Scientist: An aspartate on a loop of the bacterial cell division protein ZapD meets a nanobody through a salt bridge and hydrogen bonds. What happens as the binder changes around this site?

The target is: MDNCLFLPSQIKSNVADLVVYEHPLNERIRIFLRLEHLLLQIDRFVPLTDIWSSRAAIYTLLDVTAIFARSDLKTEILKELERHSTSLERIRRQPDVDIEALGAVLERLEQSIHQVYRLEGQIAHKLKKNEFLSAIAQRTSIPGGNCSFDLPQFHHWLNQPHEVRQRQMENWLLELAPVRKAIILLLELVRNSSHPSWEIAKSGLYLKTLDSQTPAQMVRIGLPRETPLFVEVSGNKNRFNIRFLEPVESGRPIQASEDVRFQFTSCIL

The starting nanobody is: QVQLVETGGGLVQPGGSLRLSCTASGFTISIYWLTWYRQAPGKQRELVAVIGPLTIKTNYTDSVRGRFTISRDNTKNMVYLQMNSLKPEDTAVYYCNVNNLNSWGQGTQVTVSS

Co-folded model of the target and the binder:
């Protein structure tokens, strides 16, 4: 009946200060969430002045580069941007659409498509060709392989002024700016594609069968911050379960014995 | 960097009207679920009104349906709650909220009494 931007028929329950767990339901969303995670880590470390933070930023940048080396994500990102643009254009015909807001989002998608399309070659190709970064990457699989005697050029770089290190890292990240903006926009649309509801996991277990008419891209699970439990999602393409687990000092976490009230969002866009 | 600031509360007589405003910064409100909540003393915070992404469709809790109207202004990045025919039971602190944000401001107090 409604499109993928569903408005709830009933208003439910309170909102609390929540810890949110996101679980991707396909490989594309999994990769986008991983890239977002790594890029947020880089943002945290790049402005910090100590050499160990600069090391962390470099290793995180190498992880980002490795993701782009394994697959052609430029095509996948363009496909997703175009899919959202096409899907949102169909919404224009609906009687209750905010035409101005829709036009603004469609323009953001078009600009992002243009910026990603104009990238020279594969994403991160300049980073992949960087000899300084490549030398460090070759040593990451060796325990302790980044000592000064293994990587004297890296040791020299780490001992330069913080401002020099930060500027160079920021320059290396410029190549990724269009990709970063695209992933942020795509995840923003997916996260807001459905309204959250409150559910109960009987004895710490909740089973969800996927609606074939509204396939989900990811799920979001919220727990009040004080809850002494964490969440694991498992299952197959057609259904999944959510387990609520208590960490223990020694051994595997224990599934909660009590019923657990939690916030649930099935992100369908 | 995401911020929501509520204004427009006050003291009003039964049957009166108030318009609450919520100023958003750090994100574009038009692609988010936008919600007003309220919390009366000694009670749990309850959802009052919702407006969805890219739509003019709204929904309300039964006790305010027909009296309250949620809206947004995309150019000012603001959310509104027009409250008409106010009753003493509408007395509460009112909060605006964006789905997927995990922060609350101080809210704005609405008091309905003679």
């Amino acid at each position: 009946m409604d499109n993928c931007l569903f408005l709830p028929s009933q208003i439910k329950s309170n909102v609390a200060d929540l810890v949110v767990y996101e679980h991707p339901l396909n490989e594309r969303i999994r990769i986008f969430l991983r890239l977002e995670h790594l890029l947020l880590q880089i943002d945290r470390f790049v402005p910090l002045t100590d050499i160990w933070s600069s090391r962390a930023a470099i290793y995180t940048l190498l992880d980002v580069t490795a993701i782009f080396a394994r697959s052609d994500l430029k095509t996948e990102i363009l496909k997703e941007l175009e899919r959202h643009s096409t899907s949102l254009e169909r919404i224009r015909r609906q009687p209750d659409v905010d035409i101005e807001a829709l036009g603004a989002v469609l323009e953001r998608l078009e600009q992002s498509i243009h910026q990603v399309y104009r990238l020279e070659g594969q994403i991160a190709h300049k980073l992949k060709k960087n000899e300084f970064l490549s030398a460090i990457a070759q040593r990451t699989s060796i325990p302790g392989g980044n000592c000064s005697f293994d990587l004297p050029q890296f040791h020299h770089w780490l001992n330069q002024p913080h401002e020099v290190r930060q500027r160079q890292m920021e320059n290396w990240l410029l190549e990724l700016a269009p990709v970063r903006k695209a992933i942020i926009l795509l995840l923003e649309l997916v996260r807001n594609s459905s309204h959250p509801s409150w559910e109960i996991a009987k004895s710490g277990l909740y089973l969800k069968t996927l609606d074939s008419q509204t396939p989900a891209q990811m799920v979001r699970i919220g727990l009040p911050r004080e809850t002494p439990l964490f969440v694991e999602v498992s299952g197959n393409k057609n259904r999944f379960n959510i387990r609520f687990l208590e960490p223990v000092e020694s051994g595997r976490p224990i599934q909660a014995s009590e019923d657990v009230r939690f916030q649930f969002t099935s992100c369908i866009l | 960097q995401v911020q929501l600031v509520e204004t427009g509360g006050g003291l009003v007589q039964p049957g009166g009207s108030l318009r609450l405003s919520c100023t958003a910064s750090g994100f574009t409100i038009s692609i988010y679920w936008l919600t007003w909540y309220r919390q009366a003393p000694g009670k749990q915070r309850e959802l009052v009104a919702v407006i969805g992404p890219l739509t003019i469709k709204t929904n309300y809790t039964d006790s305010v349906r027909g009296r309250f109207t949620i809206s947004r202004d995309n150019t000012k990045n603001m959310v509104y709650l027009q409250m008409n025919s106010l009753k003493p039971e509408d007395t509460a602190v009112y909060y605006c909220n964006v789905n997927n944000l995990n922060s609350w401001g101080q809210g704005t107090q609405v008091t309905v009494s003679s």

Colleague: All the structures and binding effects I describe are inferred by computation, not observed. That aspartate is Asp98, and numbering runs sequentially along each chain rather than by an antibody scheme. Mutations are always in the binder, and each variant is compared with the working design, the best so far.

Scientist: Take Tyr32Ser with Pro53Thr. In CDR1, Tyr32 hydrogen-bonds to target Glu188 and lies against it and Asn192. Pro53 in CDR2 only grazes target Leu5 and Asn192.

Colleague: Predicted affinity decreases sharply, and no reliable pose emerges. Serine is probably too short to replace tyrosine, though losing proline's rigidity could also matter.

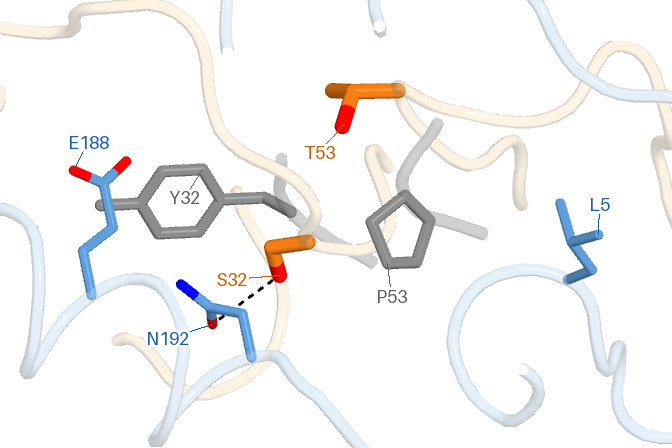
Tyr32Ser and Pro53Thr near target Leu5, Glu188 and Asn192, with old side chains gray, new ones orange and target residues blue. Dashes in these pictures mark polar contacts in a single prediction; the text goes by what most predictions agree on, which may be fewer bonds.

Scientist: And Tyr32Ser with Leu54Val? CDR2's Leu54 nestles against target Leu88, Ala101 and Leu102, with a backbone hydrogen bond to Asp98.

Colleague: That is expected to hurt badly, again leaving the binder's position uncertain. Valine may not reach across the hydrophobic patch, but the serine could be enough to explain it.

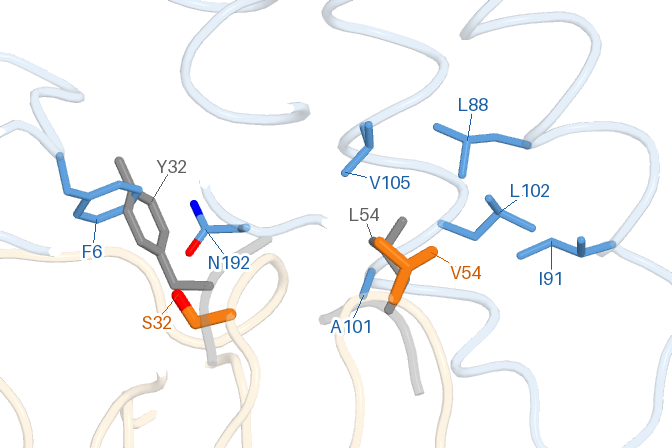
Leu54Val and Tyr32Ser with target Leu88, Ala101, Leu102 and Asn192.

Scientist: What about Leu54Phe on that patch, plus Thr55Pro? Thr55 hydrogen-bonds to the backbone of target Asp96.

Colleague: The pair is computed to be strongly unfavorable. The pose shifts, and Phe54 touches target Ile91, Ala101 and Leu102 but loses Leu88 and the Asp98 bond. Proline cannot donate a hydrogen bond and merely brushes the loop. Either bulk or stiffness could be responsible.

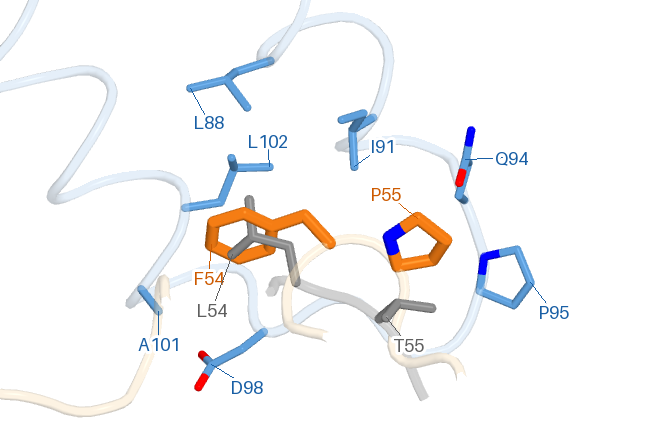
Leu54Phe and Thr55Pro near target Leu88, Ile91, Pro95 and Asp98, with the old binder laid onto the new pose.

Scientist: Suppose Leu54Asp comes with Asn102Lys. In CDR3, Asn102 rests on target Leu18 and hydrogen-bonds to its backbone.

Colleague: It underperforms badly in silico, with no dependable pose. A carboxylate among hydrophobic residues, close to target Asp98, is plausibly costly, although the lysine may contribute.

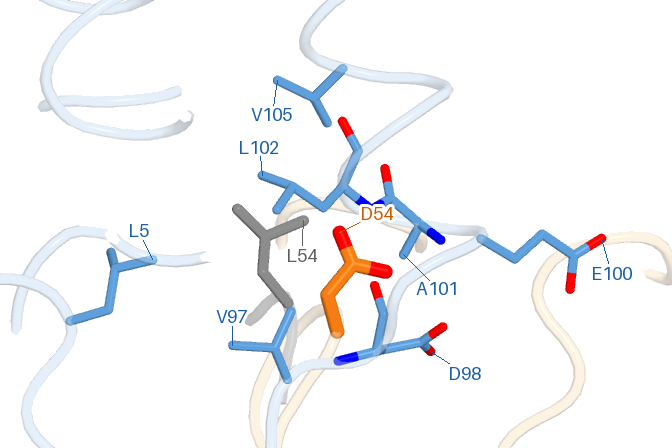
Leu54Asp near target Asp98, Ala101 and Leu102, with the variant laid onto the earlier pose.

Scientist: How about Thr28Arg and Tyr32Gly? Thr28 in CDR1 skims target Arg108, while Tyr32 holds Glu188.

Colleague: This is predicted to be harmful, though less severely. Arg28 still only skims Arg108, and Gly32 hardly reaches target Asn192. Losing the Glu188 bond and the ring's packing is the likely cost. The contacts don't explain why this fares better than the serine variants.

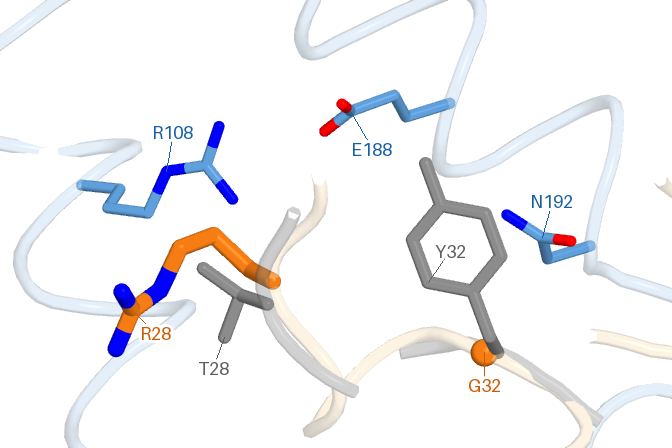
Tyr32Gly and Thr28Arg with target Arg108, Glu188 and Asn192.

Scientist: Then Leu54Asn, at the hydrophobic patch, with Ile56Leu? Ile56 lies against target Asp96 and Asp98 and shares a backbone hydrogen bond with Asp96.

Colleague: Predicted affinity decreases steeply, and the pose is unresolved. Asparagine is near leucine's size but polar, so it probably suits the patch poorly. This pair alone cannot separate the two mutations.

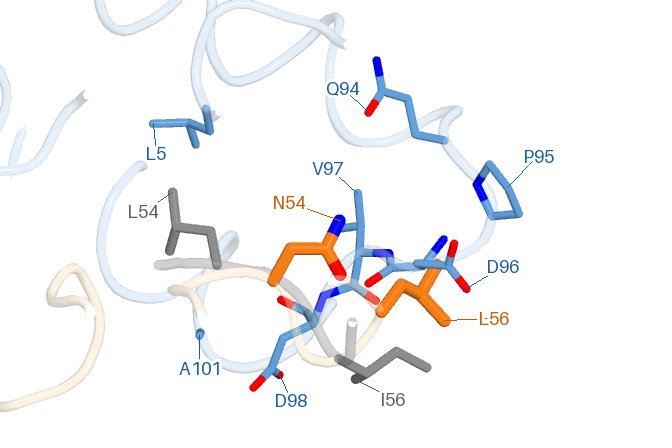
Leu54Asn and Ile56Leu near target Asp96, Asp98 and Ala101, with the variant laid onto the earlier pose.

Scientist: Consider Tyr32Asp and Trp33Tyr. Beside Tyr32's bond to Glu188, Trp33 covers target Phe6, Leu7, Pro8, Asn192, Ser194 and His195, hydrogen-bonding to the backbones of Asn192 and Ser194.

Colleague: Together they are expected to hurt greatly, and no convincing complex forms. Aspartate may repel Glu188, and tyrosine offers a smaller surface than tryptophan.

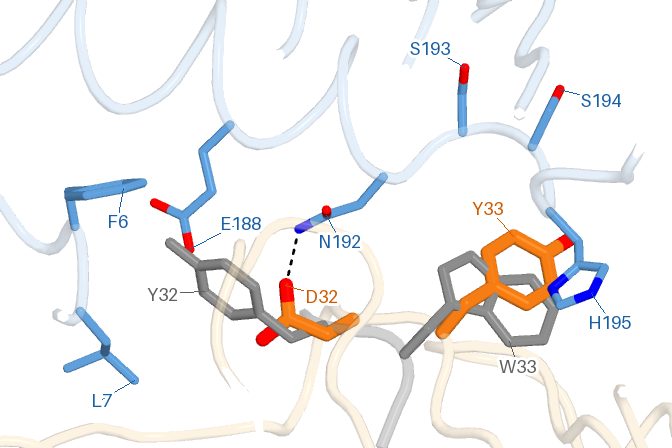
Trp33Tyr and Tyr32Asp with target Phe6, Glu188, Asn192, Ser194 and His195.

Scientist: What if Ile56Leu, beside Asp96, is paired with Ile31Leu? CDR1's Ile31 touches target Val105, Glu188 and Leu189.

Colleague: That is predicted to be harmless but no real gain, so the working design stands. In a shifted pose, Leu31 gives up Leu189 and gains a backbone hydrogen bond to target Asn192, while binder residues 55 and 56 lose their bonds to Asp96. These changes may cancel. It also suggests Leu54Asn drove the earlier loss with Ile56Leu.

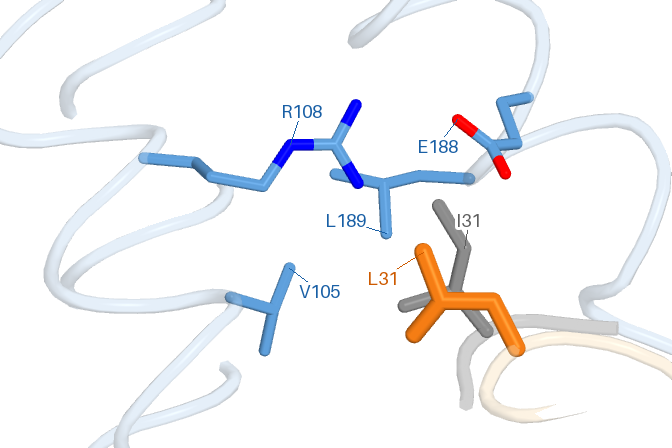
Ile31Leu with target Val105, Arg108, Glu188 and Leu189.

Scientist: And Ile31Leu with Ile56Thr, starting from those same isoleucine contacts?

Colleague: Predicted affinity increases, and this becomes the working design. Leu31 makes the same contacts as in the previous variant. Thr56 keeps the backbone pairing with target Asp96 and adds a side-chain hydrogen bond to its backbone. The two variants differ only at 56, so threonine is favored over leucine there, probably because a small polar group suits this loop.

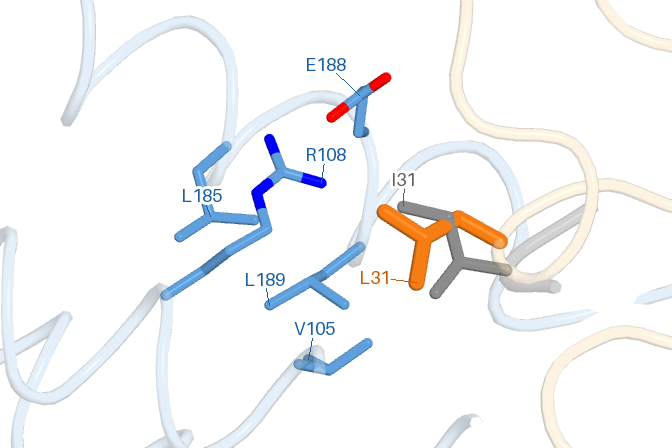
Ile31Leu with target Val105, Leu185, Glu188 and Leu189.

Scientist: Now Trp33Gln and Lys57Tyr? Trp33 spans target residues from Phe6 to His195, and Lys57 in CDR2 touches target Leu7 and Asp96.

Colleague: The combination is computed to be highly unfavorable, without a trustworthy pose. Glutamine can hydrogen-bond but lacks the broad indole face, which may be what matters. Removing a positive charge beside Asp96 could add to the loss.

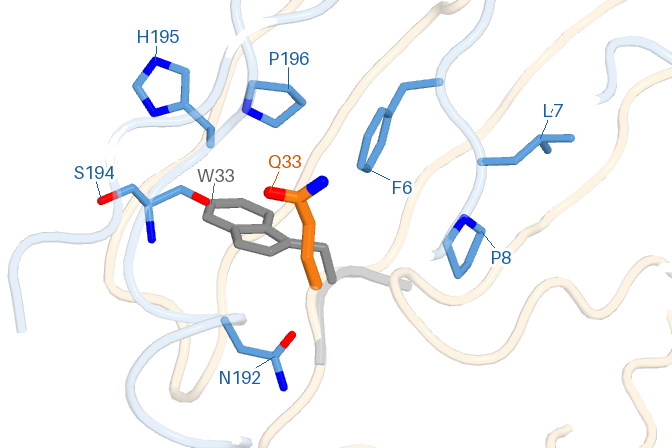
Trp33Gln with target Phe6, Pro8, Asn192, Ser194 and His195.

Scientist: What of Ile29Val and Asn99Pro? Ile29 in CDR1 has no steady target contact, and Asn99 in CDR3 just brushes target His195 and Pro196.

Colleague: They outperform the working design in silico, and both carry forward. Val29 stays out of contact, while Pro99 settles against His195 and Pro196. As the pose shifts, binder Asn100 gains a bond to the target's Ser194 backbone, and packing on target Ile11 is lost. Proline may supply a snug ring and a stiffer loop, but its share isn't isolated.

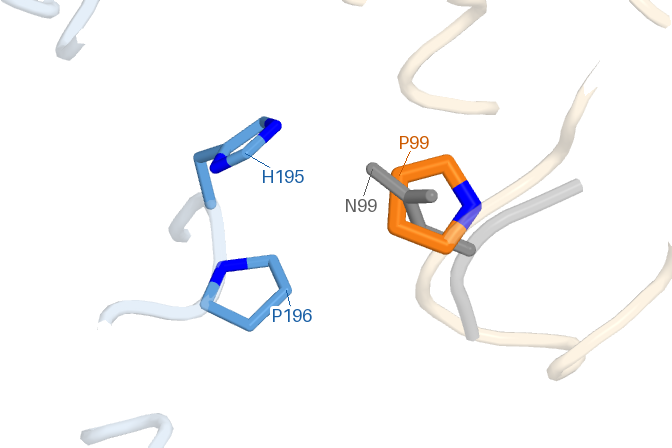
Asn99Pro with target His195 and Pro196.

Scientist: Take Leu34Met, Thr56Asn and Asn100Ser together. Leu34 makes no steady contact, and Thr56 bonds to target Asp96 and leans on Asp98. Asn100 hydrogen-bonds to target Arg191, Asn192, Ser194 and Arg220.

Colleague: The trio is predicted to be helpful and joins the working design. Met34 has no steady contact either, and Asn56 keeps only the backbone bond to Asp96. Ser100 retains the Asn192 and Arg220 bonds and rests against Arg191. With another pose shift, Trp33 gains a backbone bond to Asn192 as Leu31 loses one. The smaller serine may fit better, but the contacts don't clearly explain the gain.

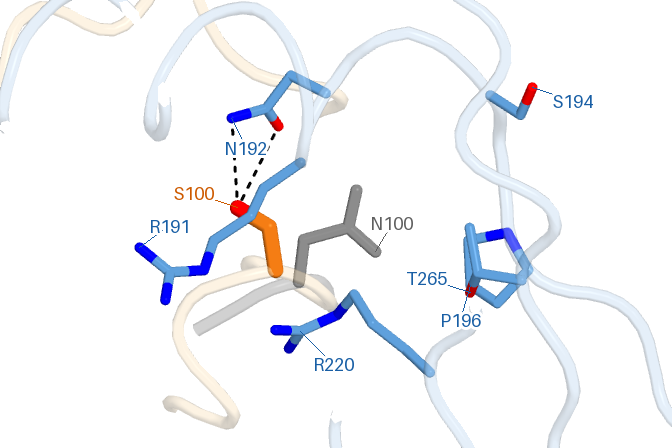
Asn100Ser with target Arg191, Asn192, Ser194 and Arg220.

Scientist: How do Leu31Val and Tyr32Phe fare? Leu31 now touches just target Val105, and Tyr32 still bonds to Glu188.

Colleague: They are expected to hurt considerably. The pose moves, with Val31 touching Val105 and Glu188. Phe32 preserves tyrosine's packing but loses the hydrogen bond, which points to the hydroxyl, although valine may share the blame.

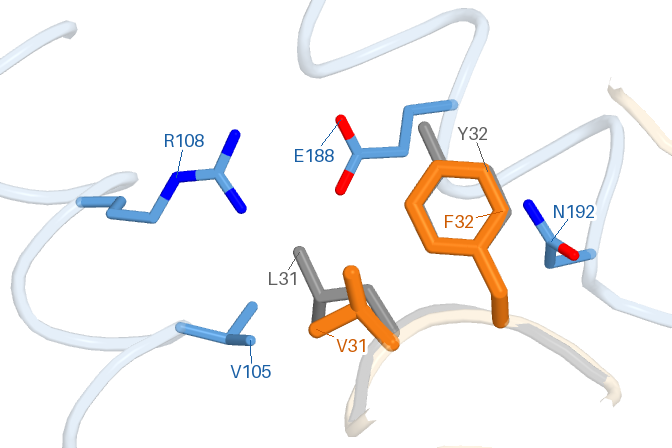
Leu31Val and Tyr32Phe with target Val105, Glu188 and Asn192.

Scientist: And Tyr32Phe with Leu54Ala and Asn102His? Tyr32 holds Glu188, Leu54 now sits on target Leu88, Ala101 and Val105, and Asn102 bonds to target Leu18 and touches Val20.

Colleague: Predicted affinity decreases greatly, with no settled pose. The missing hydroxyl and an underfilled hydrophobic patch could each explain it, leaving histidine's effect unknown.

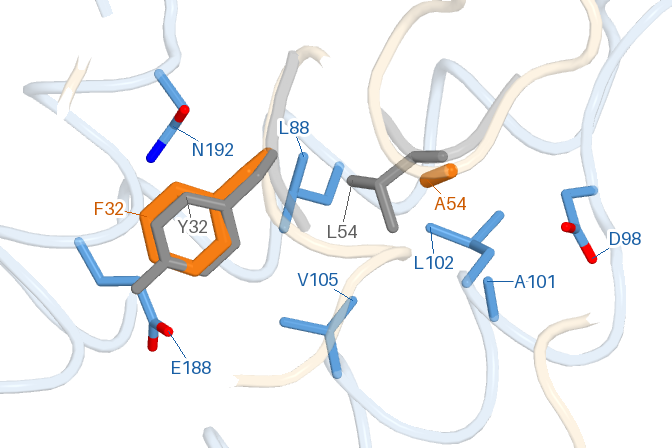
Leu54Ala and Tyr32Phe near target Leu88, Ala101, Val105 and Glu188, with the variant laid onto the earlier pose.

Scientist: What about Pro53Leu and Leu54Lys? Pro53 grazes target Asn192, and Leu54 fills that patch.

Colleague: This variant is computed to be very unfavorable, and its placement is uncertain. Lysine likely brings charge onto a nonpolar surface, and losing proline may loosen CDR2.

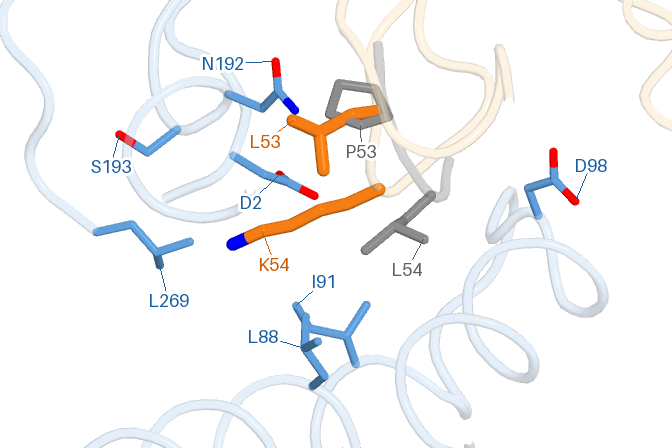
Leu54Lys and Pro53Leu with target Leu88, Ile91, Asp98 and Asn192.

Scientist: Which design comes out best, and what does this target want?

Colleague: The best carries Ile29Val, Ile31Leu, Leu34Met, Ile56Asn, Asn99Pro and Asn100Ser. It far outperforms the start in silico, with a confidently modelled interface.

Its sequence is: QVQLVETGGGLVQPGGSLRLSCTASGFTVSLYWMTWYRQAPGKQRELVAVIGPLTNKTNYTDSVRGRFTISRDNTKNMVYLQMNSLKPEDTAVYYCNVPSLNSWGQGTQVTVSS

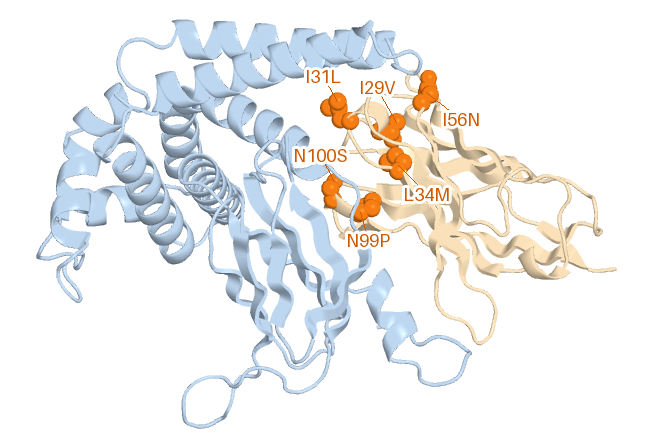
The final complex, with the target pale blue, the binder pale orange and side chains that differ from the start as orange spheres.

Colleague: The predictions favor Tyr32, whose ring and hydroxyl meet target Glu188, Trp33 spread over target Asn192, Ser194 and His195, and Leu54 on the patch of target Leu88, Ala101 and Val105. Every variant replacing one of these three fares worse, though always alongside another mutation.

Around that core, they favor leucine at 31 against target Val105, a small polar residue at 56 that keeps the backbone pairing with target Asp96, proline at 99 against target Pro196, and serine at 100 bonding to target Asn192. Framework Arg72 and Asn74, never varied, hold target Asp98. The changes to avoid are removing the hydroxyl at 32, shrinking the ring at 33, and making 54 charged, polar, smaller or bulkier.